# A minibinder on the helical face of an NlpC/P60 protein

## The starting design and how it sits

We begin with a 70-residue minibinder that lays a sheet of β-strands against the helices of its target, an NlpC/P60 domain-containing protein from Treponema denticola.

Target sequence: MNIQDLFKSIGDGGCLYLCYYYCACGFDFSYDKIIGAYEALLDYGNIKTNGYVLNGEAVIKQLGSNKKIIKGIPKEGEYIACYVYKDYTHFVVKNAATDKIIFNSMANSVCVIKGTEDKTRARYLE

Starting binder sequence: MKDYTVEKSYIDGGRSTLLIFKDKEGIVVFLVIIRKLPNGKYRMITFKNSKLQIKIFDTEEEVIEAIKKL

Modelled complex:
């Protein structure tokens, strides 16, 4: 299953979950880990059935990371960027130093193509 | 069940069973998670065709029959 199929499988609201997975785990593609963590997060009410994250710290903890979610854009390294187009939002992982997208669960996202980055919603793990 | 091969895993300390359905070429077609709940019922979560479904069944036999229809 490629990343597009995985995104479809966990719902169209799952982009932030997959970004947290990428940052916490290096996106080690393991069905057991991705799906197992998602099931647990559903059970504790920390994620919705469409993949929408209700508690980001709970996601990071469930993935086995002791990192914290920090608001903002770091000087270097990975961060999770929010792109906005009209009423739509989409999250991706970017390299802060190069400003390039390094992970995108939805390659044809209108938010990325036509929208703009909302830097007030940027976050990263440390 | 058609021409799928099924790989089985145990997740969350064995509390859930993950079934991975692959076609003849080894490509994952859909996933199923099965868990026996404390009340004795069975929860089935299905990941297929960009759709997550959750269903509750009274018996394991009902889960097996539901999987055959996927």
């Amino acid at each position: 299953m490629n990343i597009q199929d995985l995104f479809k499988s966990i719902g169209d609201g799952g982009c932030l979950y997959l970004c947290y997975y990428y940052c916490a785990c290096g996106f080690d593609f393991s069905y057991d880990k991705i799906i197992g963590a998602y099931e647990a997060l559903l059970d504790y009410g920390n994620i919705k059935t469409n993949g929408y994250v209700l508690n980001g710290e709970a996601v990071i903890k469930q993935l086995g990371s002791n990192k914290k979610i920090i608001k903002g854009i770091p000087k270097e390294g990975e961060y999770i960027a929010c792109y906005v187009y009209k009423d739509y939002t989409h999250f991706v992982v970017k390299n802060a130093a190069t400003d390039k997208i390094i992970f995108n669960s939805m390659a044809n996202s209108v938010c990325v193509i036509k929208g703009t980055e909302d830097k007030t919603r940027a976050r990263y793990l440390e | 069940m058609k021409d799928y091969t099924v790989e089985k895993s145990y997740i969350d300390g064995g509390r859930s069973t993950l079934l991975i359905f692959k076609d003849k070429e080894g490509i994952v077609v859909f996933l199923v998670i099965i868990r026996k709940l404390p009340n004795g019922k069975y929860r089935m979560i299905t990941f297929k065709n960009s759709k997550l479904q959750i269903k509750i069944f009274d018996t394991e036999e009902e889960v097996i029959e539901a999987i055959k229809k996927l």

Every structure and binding effect here is a model's prediction, so experiments might tell a different story.

One side of the interface is mostly nonpolar. The binder's Leu18, Ile20, Val28 and Leu31 gather around target Tyr31, while its Phe47 and Leu52 rest on target Tyr38. Binder Ile33 lies across target Ile35 and Glu39, leading us toward an acidic patch. There, binder Arg35 forms a salt bridge with target Glu39, and binder Arg43 pairs with target Glu39 and Asp43.

Each candidate is an edit of the best design so far, which we call the baseline, and is judged against it.

## Strands 4 and 5 and the loop by the target's N-terminus

Our first candidate is Gln53Leu, on strand 5, and predicted binding is essentially unchanged. Neither glutamine nor leucine keeps a lasting contact with the target. A backbone hydrogen bond does appear between the neighbouring binder Leu52 and target Ser9, but it brings no clear benefit, and the starting design remains the baseline.

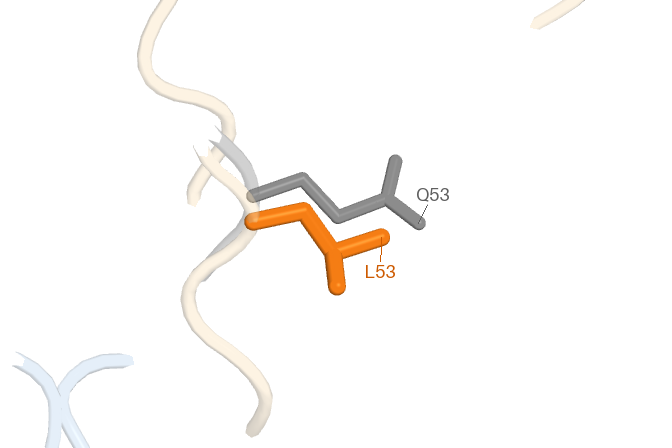
Gln53Leu, with the old side chain in gray and the new one in orange; target residues, blue in these close-ups, are too distant to appear here. Here and below, any dashes link polar atoms that lie close in one sampled model; only those that persist from model to model count as bonds in the text.

With Phe47Glu, on strand 4, predicted binding is weaker. The phenylalanine ring sits against target Ser9, Ile35 and Tyr38, whereas the glutamate variant cannot be placed reliably. The likely trouble is that we have taken a broad hydrophobic surface from a largely nonpolar site and offered a charge that prefers water. We keep phenylalanine.

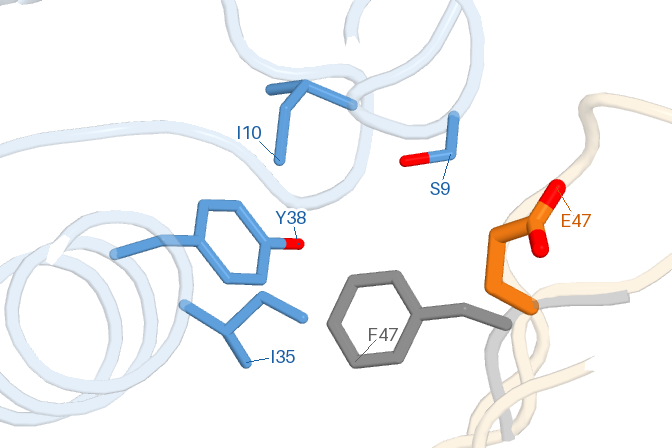
Phe47Glu beside target Ser9, Ile10, Ile35 and Tyr38.

Now take Val28Tyr, in the loop before strand 3. It leaves predicted binding about where it was. Valine touches target Met1 and Tyr31; tyrosine keeps Met1, leaves Tyr31, and reaches Asp5 and Ser9, making a hydrogen bond to the serine. Meanwhile, binder Phe47 loses touch with target Ile35. The gains and losses may simply cancel, and the edit is not adopted.

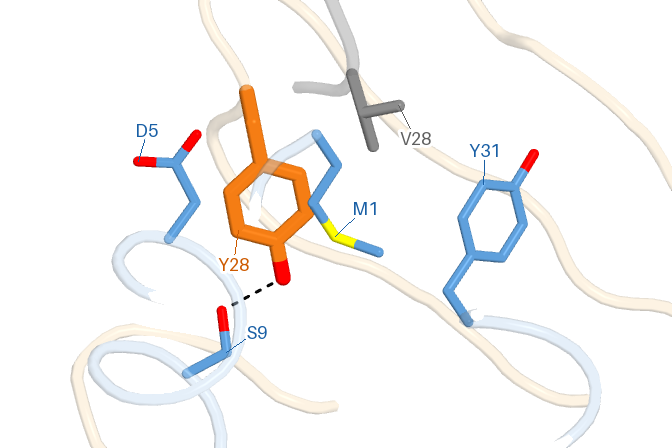
Val28Tyr with target Met1, Asp5, Ser9 and Tyr31.

At the same position, Val28Lys is expected to reduce affinity. The model gives no dependable arrangement to compare with valine's packing against target Met1 and Tyr31. We can infer that a flexible, charged side chain suits those neighbours less well than valine does, and valine stays.

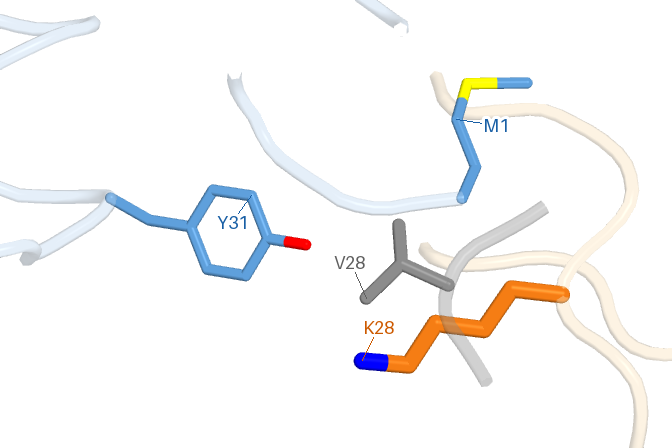
Val28Lys near target Met1 and Tyr31.

## Strand 3 and the acidic patch

Leu37Lys, on strand 3, is expected to enhance affinity. Leucine has no regular partner on the target, but lysine reaches target Asp43 and forms a salt bridge, plausibly putting an idle position to work at the acidic patch.

Other contacts shift too. Binder Asp12 now rests on target Ala40 and hydrogen-bonds to Tyr44, and binder Ile11 moves from target Asp32 to Gly36. Binder Ser9 loses its hydrogen bond to target Asp32, and binder Ile20 leaves target Tyr31. So the salt bridge may be only part of the explanation. This candidate becomes the baseline.

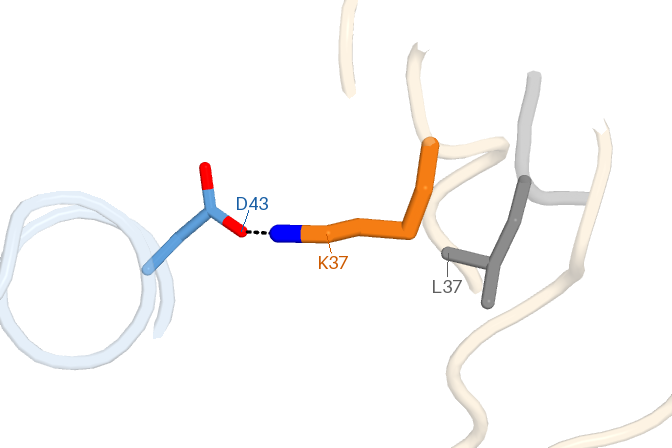
Leu37Lys and target Asp43.

## Around target Met1, Tyr31 and Asp32

Back in the loop we try Val28Glu, and the modelled interface deteriorates. In the current baseline, valine lies against target Met1 and Tyr31, and its backbone hydrogen-bonds to that of Met1. With glutamate, the placement is uncertain. Both signs of charge have now fared poorly here, which points to lost nonpolar packing more than to a particular electrostatic clash.

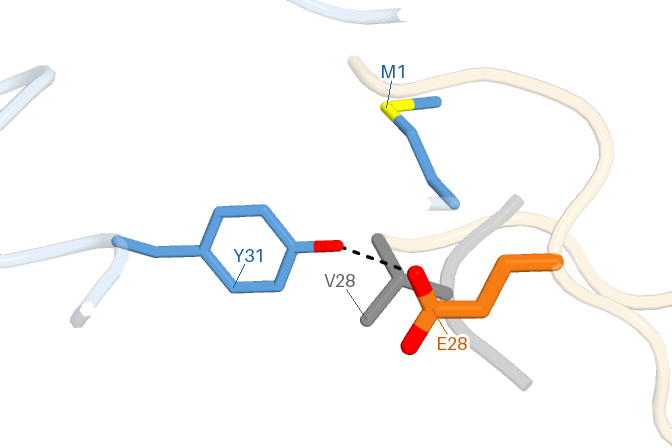
Val28Glu alongside target Met1 and Tyr31.

The candidate carrying Leu18Glu, on strand 2, is expected to be a much weaker binder. In the baseline, binder Leu18 leans on target Asp32. We have no trustworthy geometry for the variant, but a glutamate in that spot would remove a hydrophobic side chain and bring one carboxylate close to another. Either could hurt, and we retain leucine.

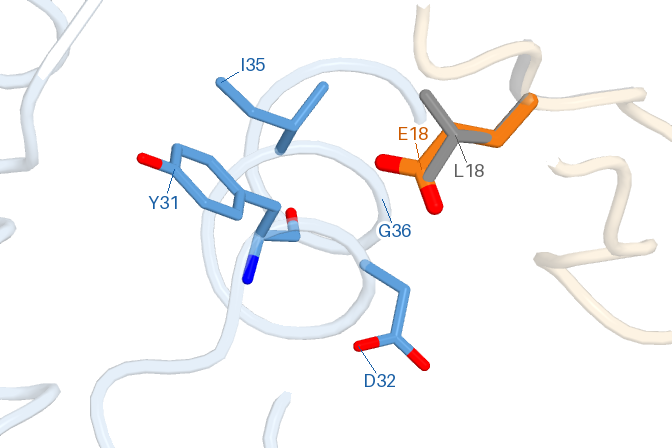
Leu18Glu, overlaid on the baseline's pose, with target Tyr31, Asp32, Ile35 and Gly36.

What about Val28Ala? Predicted binding is reduced. The model cannot settle how this variant sits, though a lone methyl group would presumably cover less of target Met1 and Tyr31 than valine does. Taken together, the edits at this position suggest a need for an uncharged side chain with some bulk, which valine and tyrosine both supply. The baseline keeps valine.

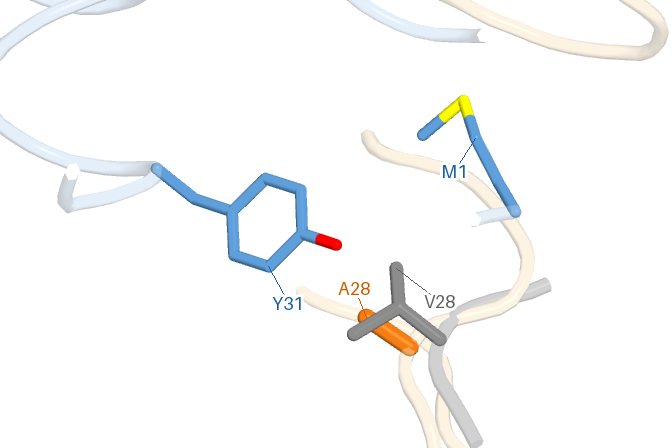
Val28Ala, superimposed on the baseline's pose, beside target Met1 and Tyr31.

## Along the helix from target Asp32 to Asp43

Next comes Arg35Tyr, on strand 3, and predicted binding is far weaker. The baseline's arginine forms salt bridges with target Glu39 and Asp43 and also lies against Asp43. Tyrosine is large and can donate a hydrogen bond, but it has no positive charge to offer these acids. That is the probable cost, although the variant's own contacts remain unresolved. Arginine stays.

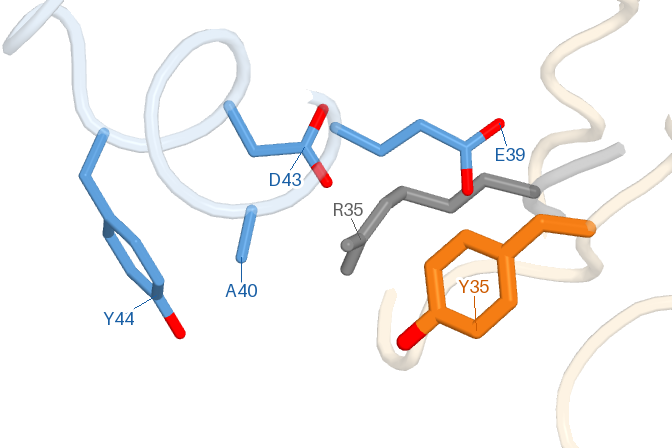
Arg35Tyr facing target Glu39, Ala40, Asp43 and Tyr44.

On strand 1 we make Ile11Leu, and the modelled interface improves. Isoleucine rests on target Gly36, while leucine only grazes Asp32 and Gly36. Binder Ser16 also loses its hydrogen bond to target Glu39. The two side chains are isomers that differ in where they branch, and these contacts do not explain the gain. Leu11 joins Lys37 in the baseline.

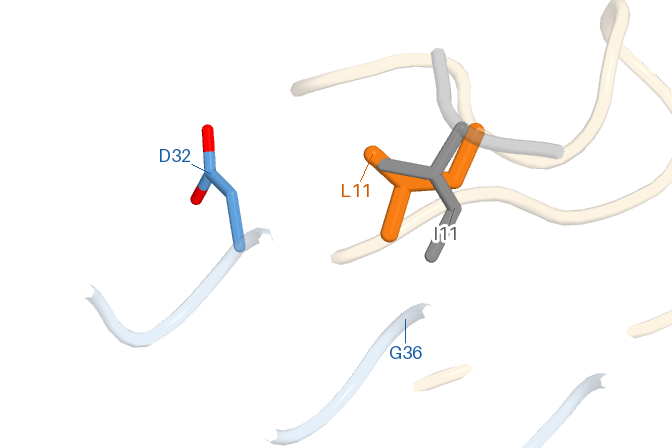
Ile11Leu next to target Asp32 and Gly36.

## Strands 3 and 1

Val29Glu, at the start of strand 3, is expected to reduce affinity sharply. Valine just brushes target Met1, and glutamate finds no consistent partner. Farther away, binder Asp12 loses its hydrogen bond to target Tyr44, and binder Arg43 loses both its hydrogen bond to the backbone of target Glu39 and its packing against Asp43. In exchange, binder Leu11, Ser16 and Ile20 pick up contacts with target Asp32, Glu39 and Tyr31, respectively.

Valine favors β-strands more than glutamate does, so the damage may come indirectly, through the binder's own sheet. We leave this edit behind.

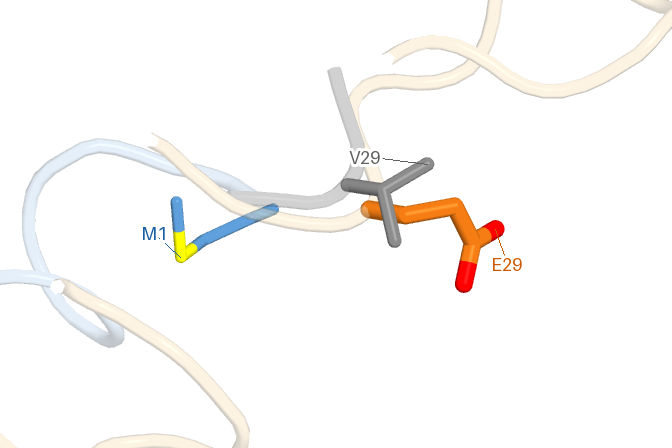
Val29Glu with target Met1.

Further along that strand, Ile33Gln makes predicted binding much weaker. Isoleucine spans target Ile35 and Glu39; glutamine holds on to Glu39 alone, and binder Phe47 also comes away from target Ser9. A polar amide seems a poor substitute for hydrocarbon against target Ile35, even with an acid nearby, so isoleucine remains.

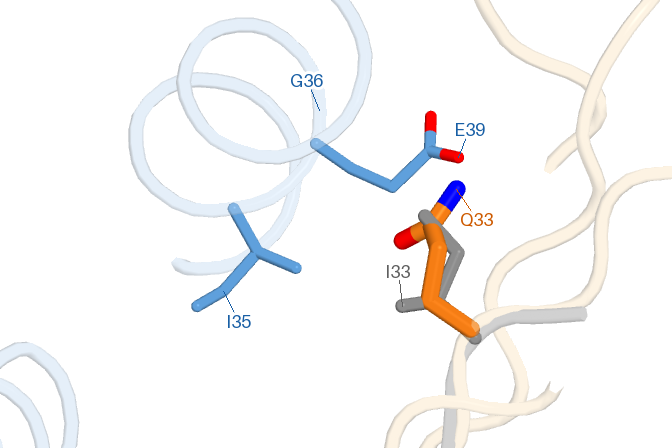
Ile33Gln against target Ile35, Gly36 and Glu39.

We return to strand 1 for Leu11Phe, which is expected to give a weaker binder. Where leucine skims target Asp32 and Gly36, the ring makes fuller contact with both. Binder Ser16 regains its hydrogen bond to target Glu39, but binder Leu31 loses its contact with target Tyr31. Perhaps the bulkier group disturbs packing elsewhere. Notice that leucine, which we keep, touches the target least of the residues tried here and still fares best.

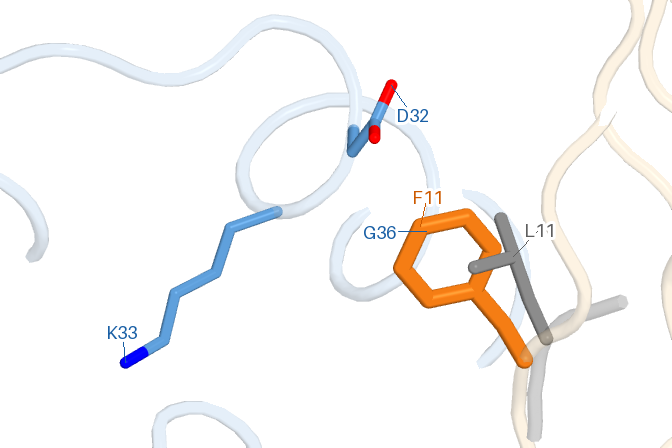
Leu11Phe beside target Asp32, Lys33 and Gly36.

## Opposite target Glu39 and Asp43

With Arg43Phe, on strand 4, the modelled interface deteriorates severely. This arginine makes salt bridges to target Glu39 and Asp43, hydrogen-bonds to the backbone of Glu39, and rests against Asp43. The variant has no well-defined placement. A phenyl ring can supply neither the charge nor the hydrogen bond, which probably accounts for the loss, and the edit is dropped.

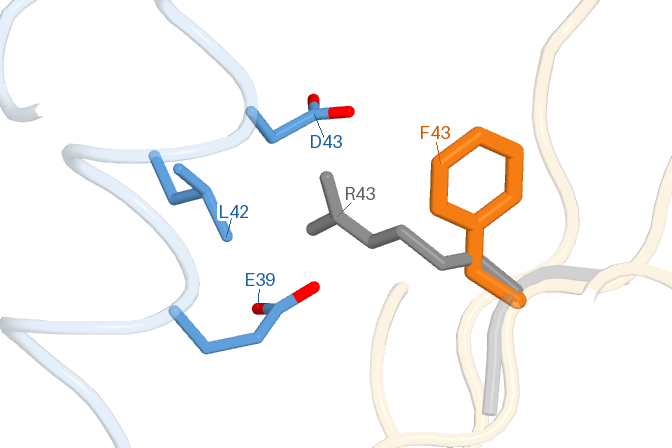
Arg43Phe, laid over the baseline's pose, with target Glu39, Leu42 and Asp43.

On the neighbouring strand, Arg35Asn is expected to reduce affinity greatly. We give up arginine's salt bridges to target Glu39 and Asp43, and get no clear picture of what replaces them. Asparagine is polar, but it is also short and neutral, so polarity alone appears insufficient. The baseline stands.

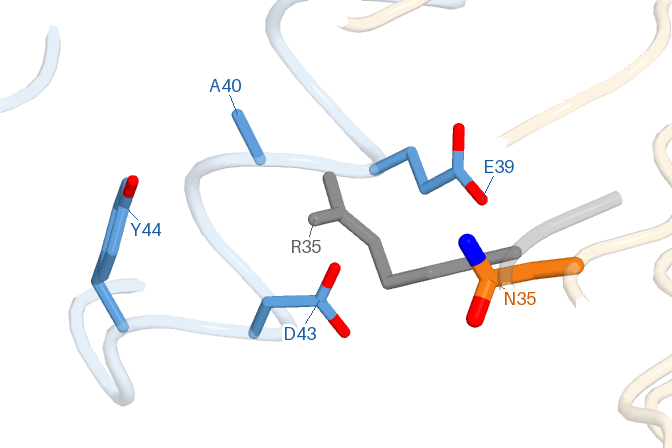
Arg35Asn opposite target Glu39, Ala40, Asp43 and Tyr44.

For Arg35Ser, predicted binding is also much reduced, and this time we can inspect the contacts. Serine hydrogen-bonds to target Glu39 in place of arginine's salt bridges. New hydrogen bonds link binder Ser16 to target Glu39, and the backbones of binder Leu52 and target Ser9. However, binder Asp12 loses its bond to target Tyr44, and binder Arg43 loses its bond to the target's Glu39 backbone and its packing against Asp43.

Aromatic, amide and small hydroxyl side chains have all fallen well short here. We keep arginine, whose advantage is probably reach combined with positive charge.

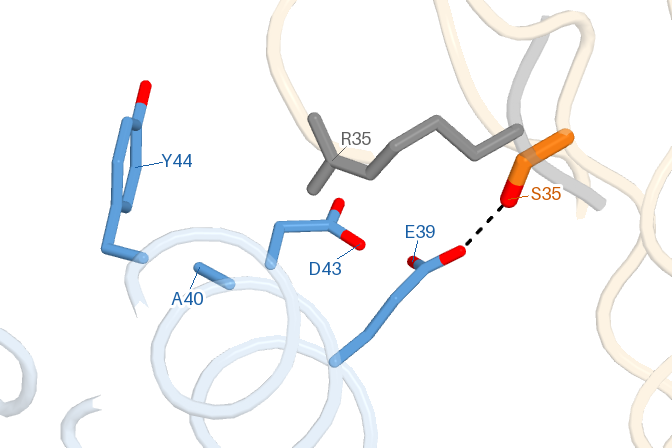
Arg35Ser with target Glu39, Ala40, Asp43 and Tyr44.

Lys37Glu reverses a charge on strand 3, and the candidate is expected to be a far weaker binder. Lysine pairs with target Asp43; glutamate would likely repel it, though the model leaves the variant's position in doubt. The order at this site fits simple electrostatics: positive lysine leads, neutral leucine trails it, and negative glutamate trails it by a wide margin. Lysine stays.

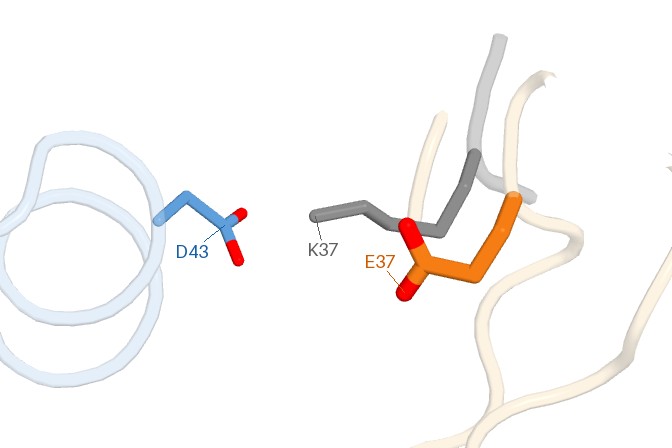
Lys37Glu near target Asp43.

## Strand 5 and target Tyr38

On strand 5 we try Leu52Lys, and predicted binding is much stronger. Leucine simply lies against target Tyr38. Lysine preserves that contact, adds packing against target Thr49, and hydrogen-bonds to the backbone of target Ser9, Ile10 and Thr49. Nearby, binder Ser50 gains contact with target Asp5 and a backbone-to-backbone hydrogen bond with target Ser9, while the backbone of binder Lys51 gives up its bond to that serine.

Both parts of the lysine seem useful. Its hydrocarbon stem can stand in for leucine against the ring, and its ammonium tip can donate hydrogen bonds to backbone carbonyls. We carry this edit forward.

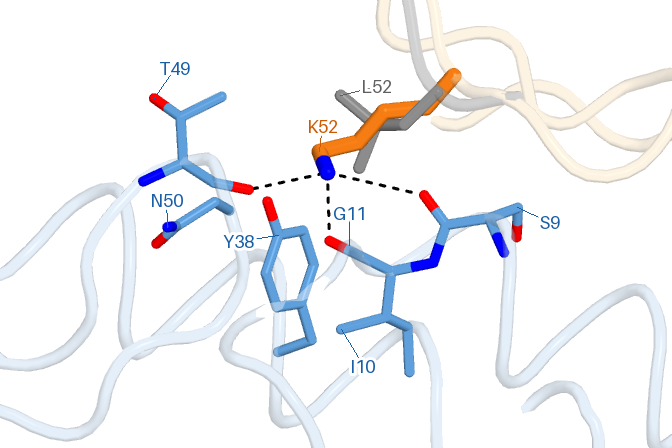
Leu52Lys among target Ser9, Ile10, Gly11, Tyr38, Thr49 and Asn50.

## The whole interface

The best design overall is Ile11Leu/Leu37Lys/Leu52Lys. It is expected to be a much stronger binder than the starting design, and its interface is modelled with confidence.

Final binder sequence: MKDYTVEKSYLDGGRSTLLIFKDKEGIVVFLVIIRKKPNGKYRMITFKNSKKQIKIFDTEEEVIEAIKKL

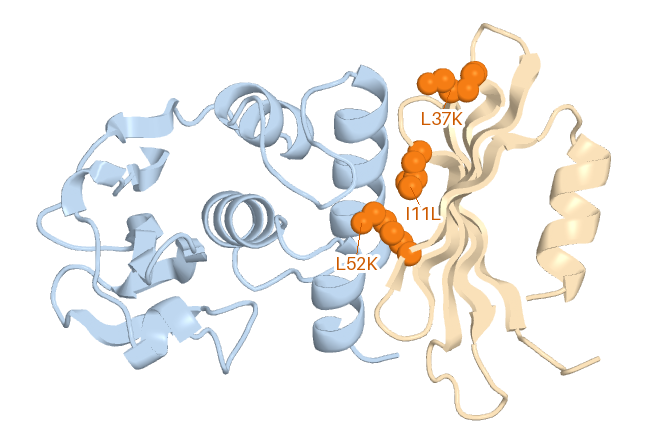
The final complex, with the target in pale blue, the binder in pale orange and the Ile11Leu/Leu37Lys/Leu52Lys side chains as orange spheres.

So what does this target want from a binder? Opposite its Glu39 and Asp43, the predictions favor long, positively charged side chains: binder Arg35, Lys37 and Arg43. Every replacement tried for those residues carries a large predicted cost.

Across target Met1, Tyr31, Ile35 and Tyr38, they favor a nonpolar surface, supplied by binder Val28, Ile33 and Phe47 together with Leu31, which is never edited. At that surface's edge, they strongly favor lysine at binder position 52, where it can lie against target Tyr38 and reach the target's backbone. Near target Asp32, leucine is the preferred residue among those tried at binder positions 11 and 18.

The predictions argue against glutamate at binder positions 18, 28, 29, 37 and 47, against lysine or alanine at 28, against glutamine at 33, and against phenylalanine at 11. They also favor keeping binder Val29, a reminder that a residue making almost no contact with the target can still matter to the modelled interface.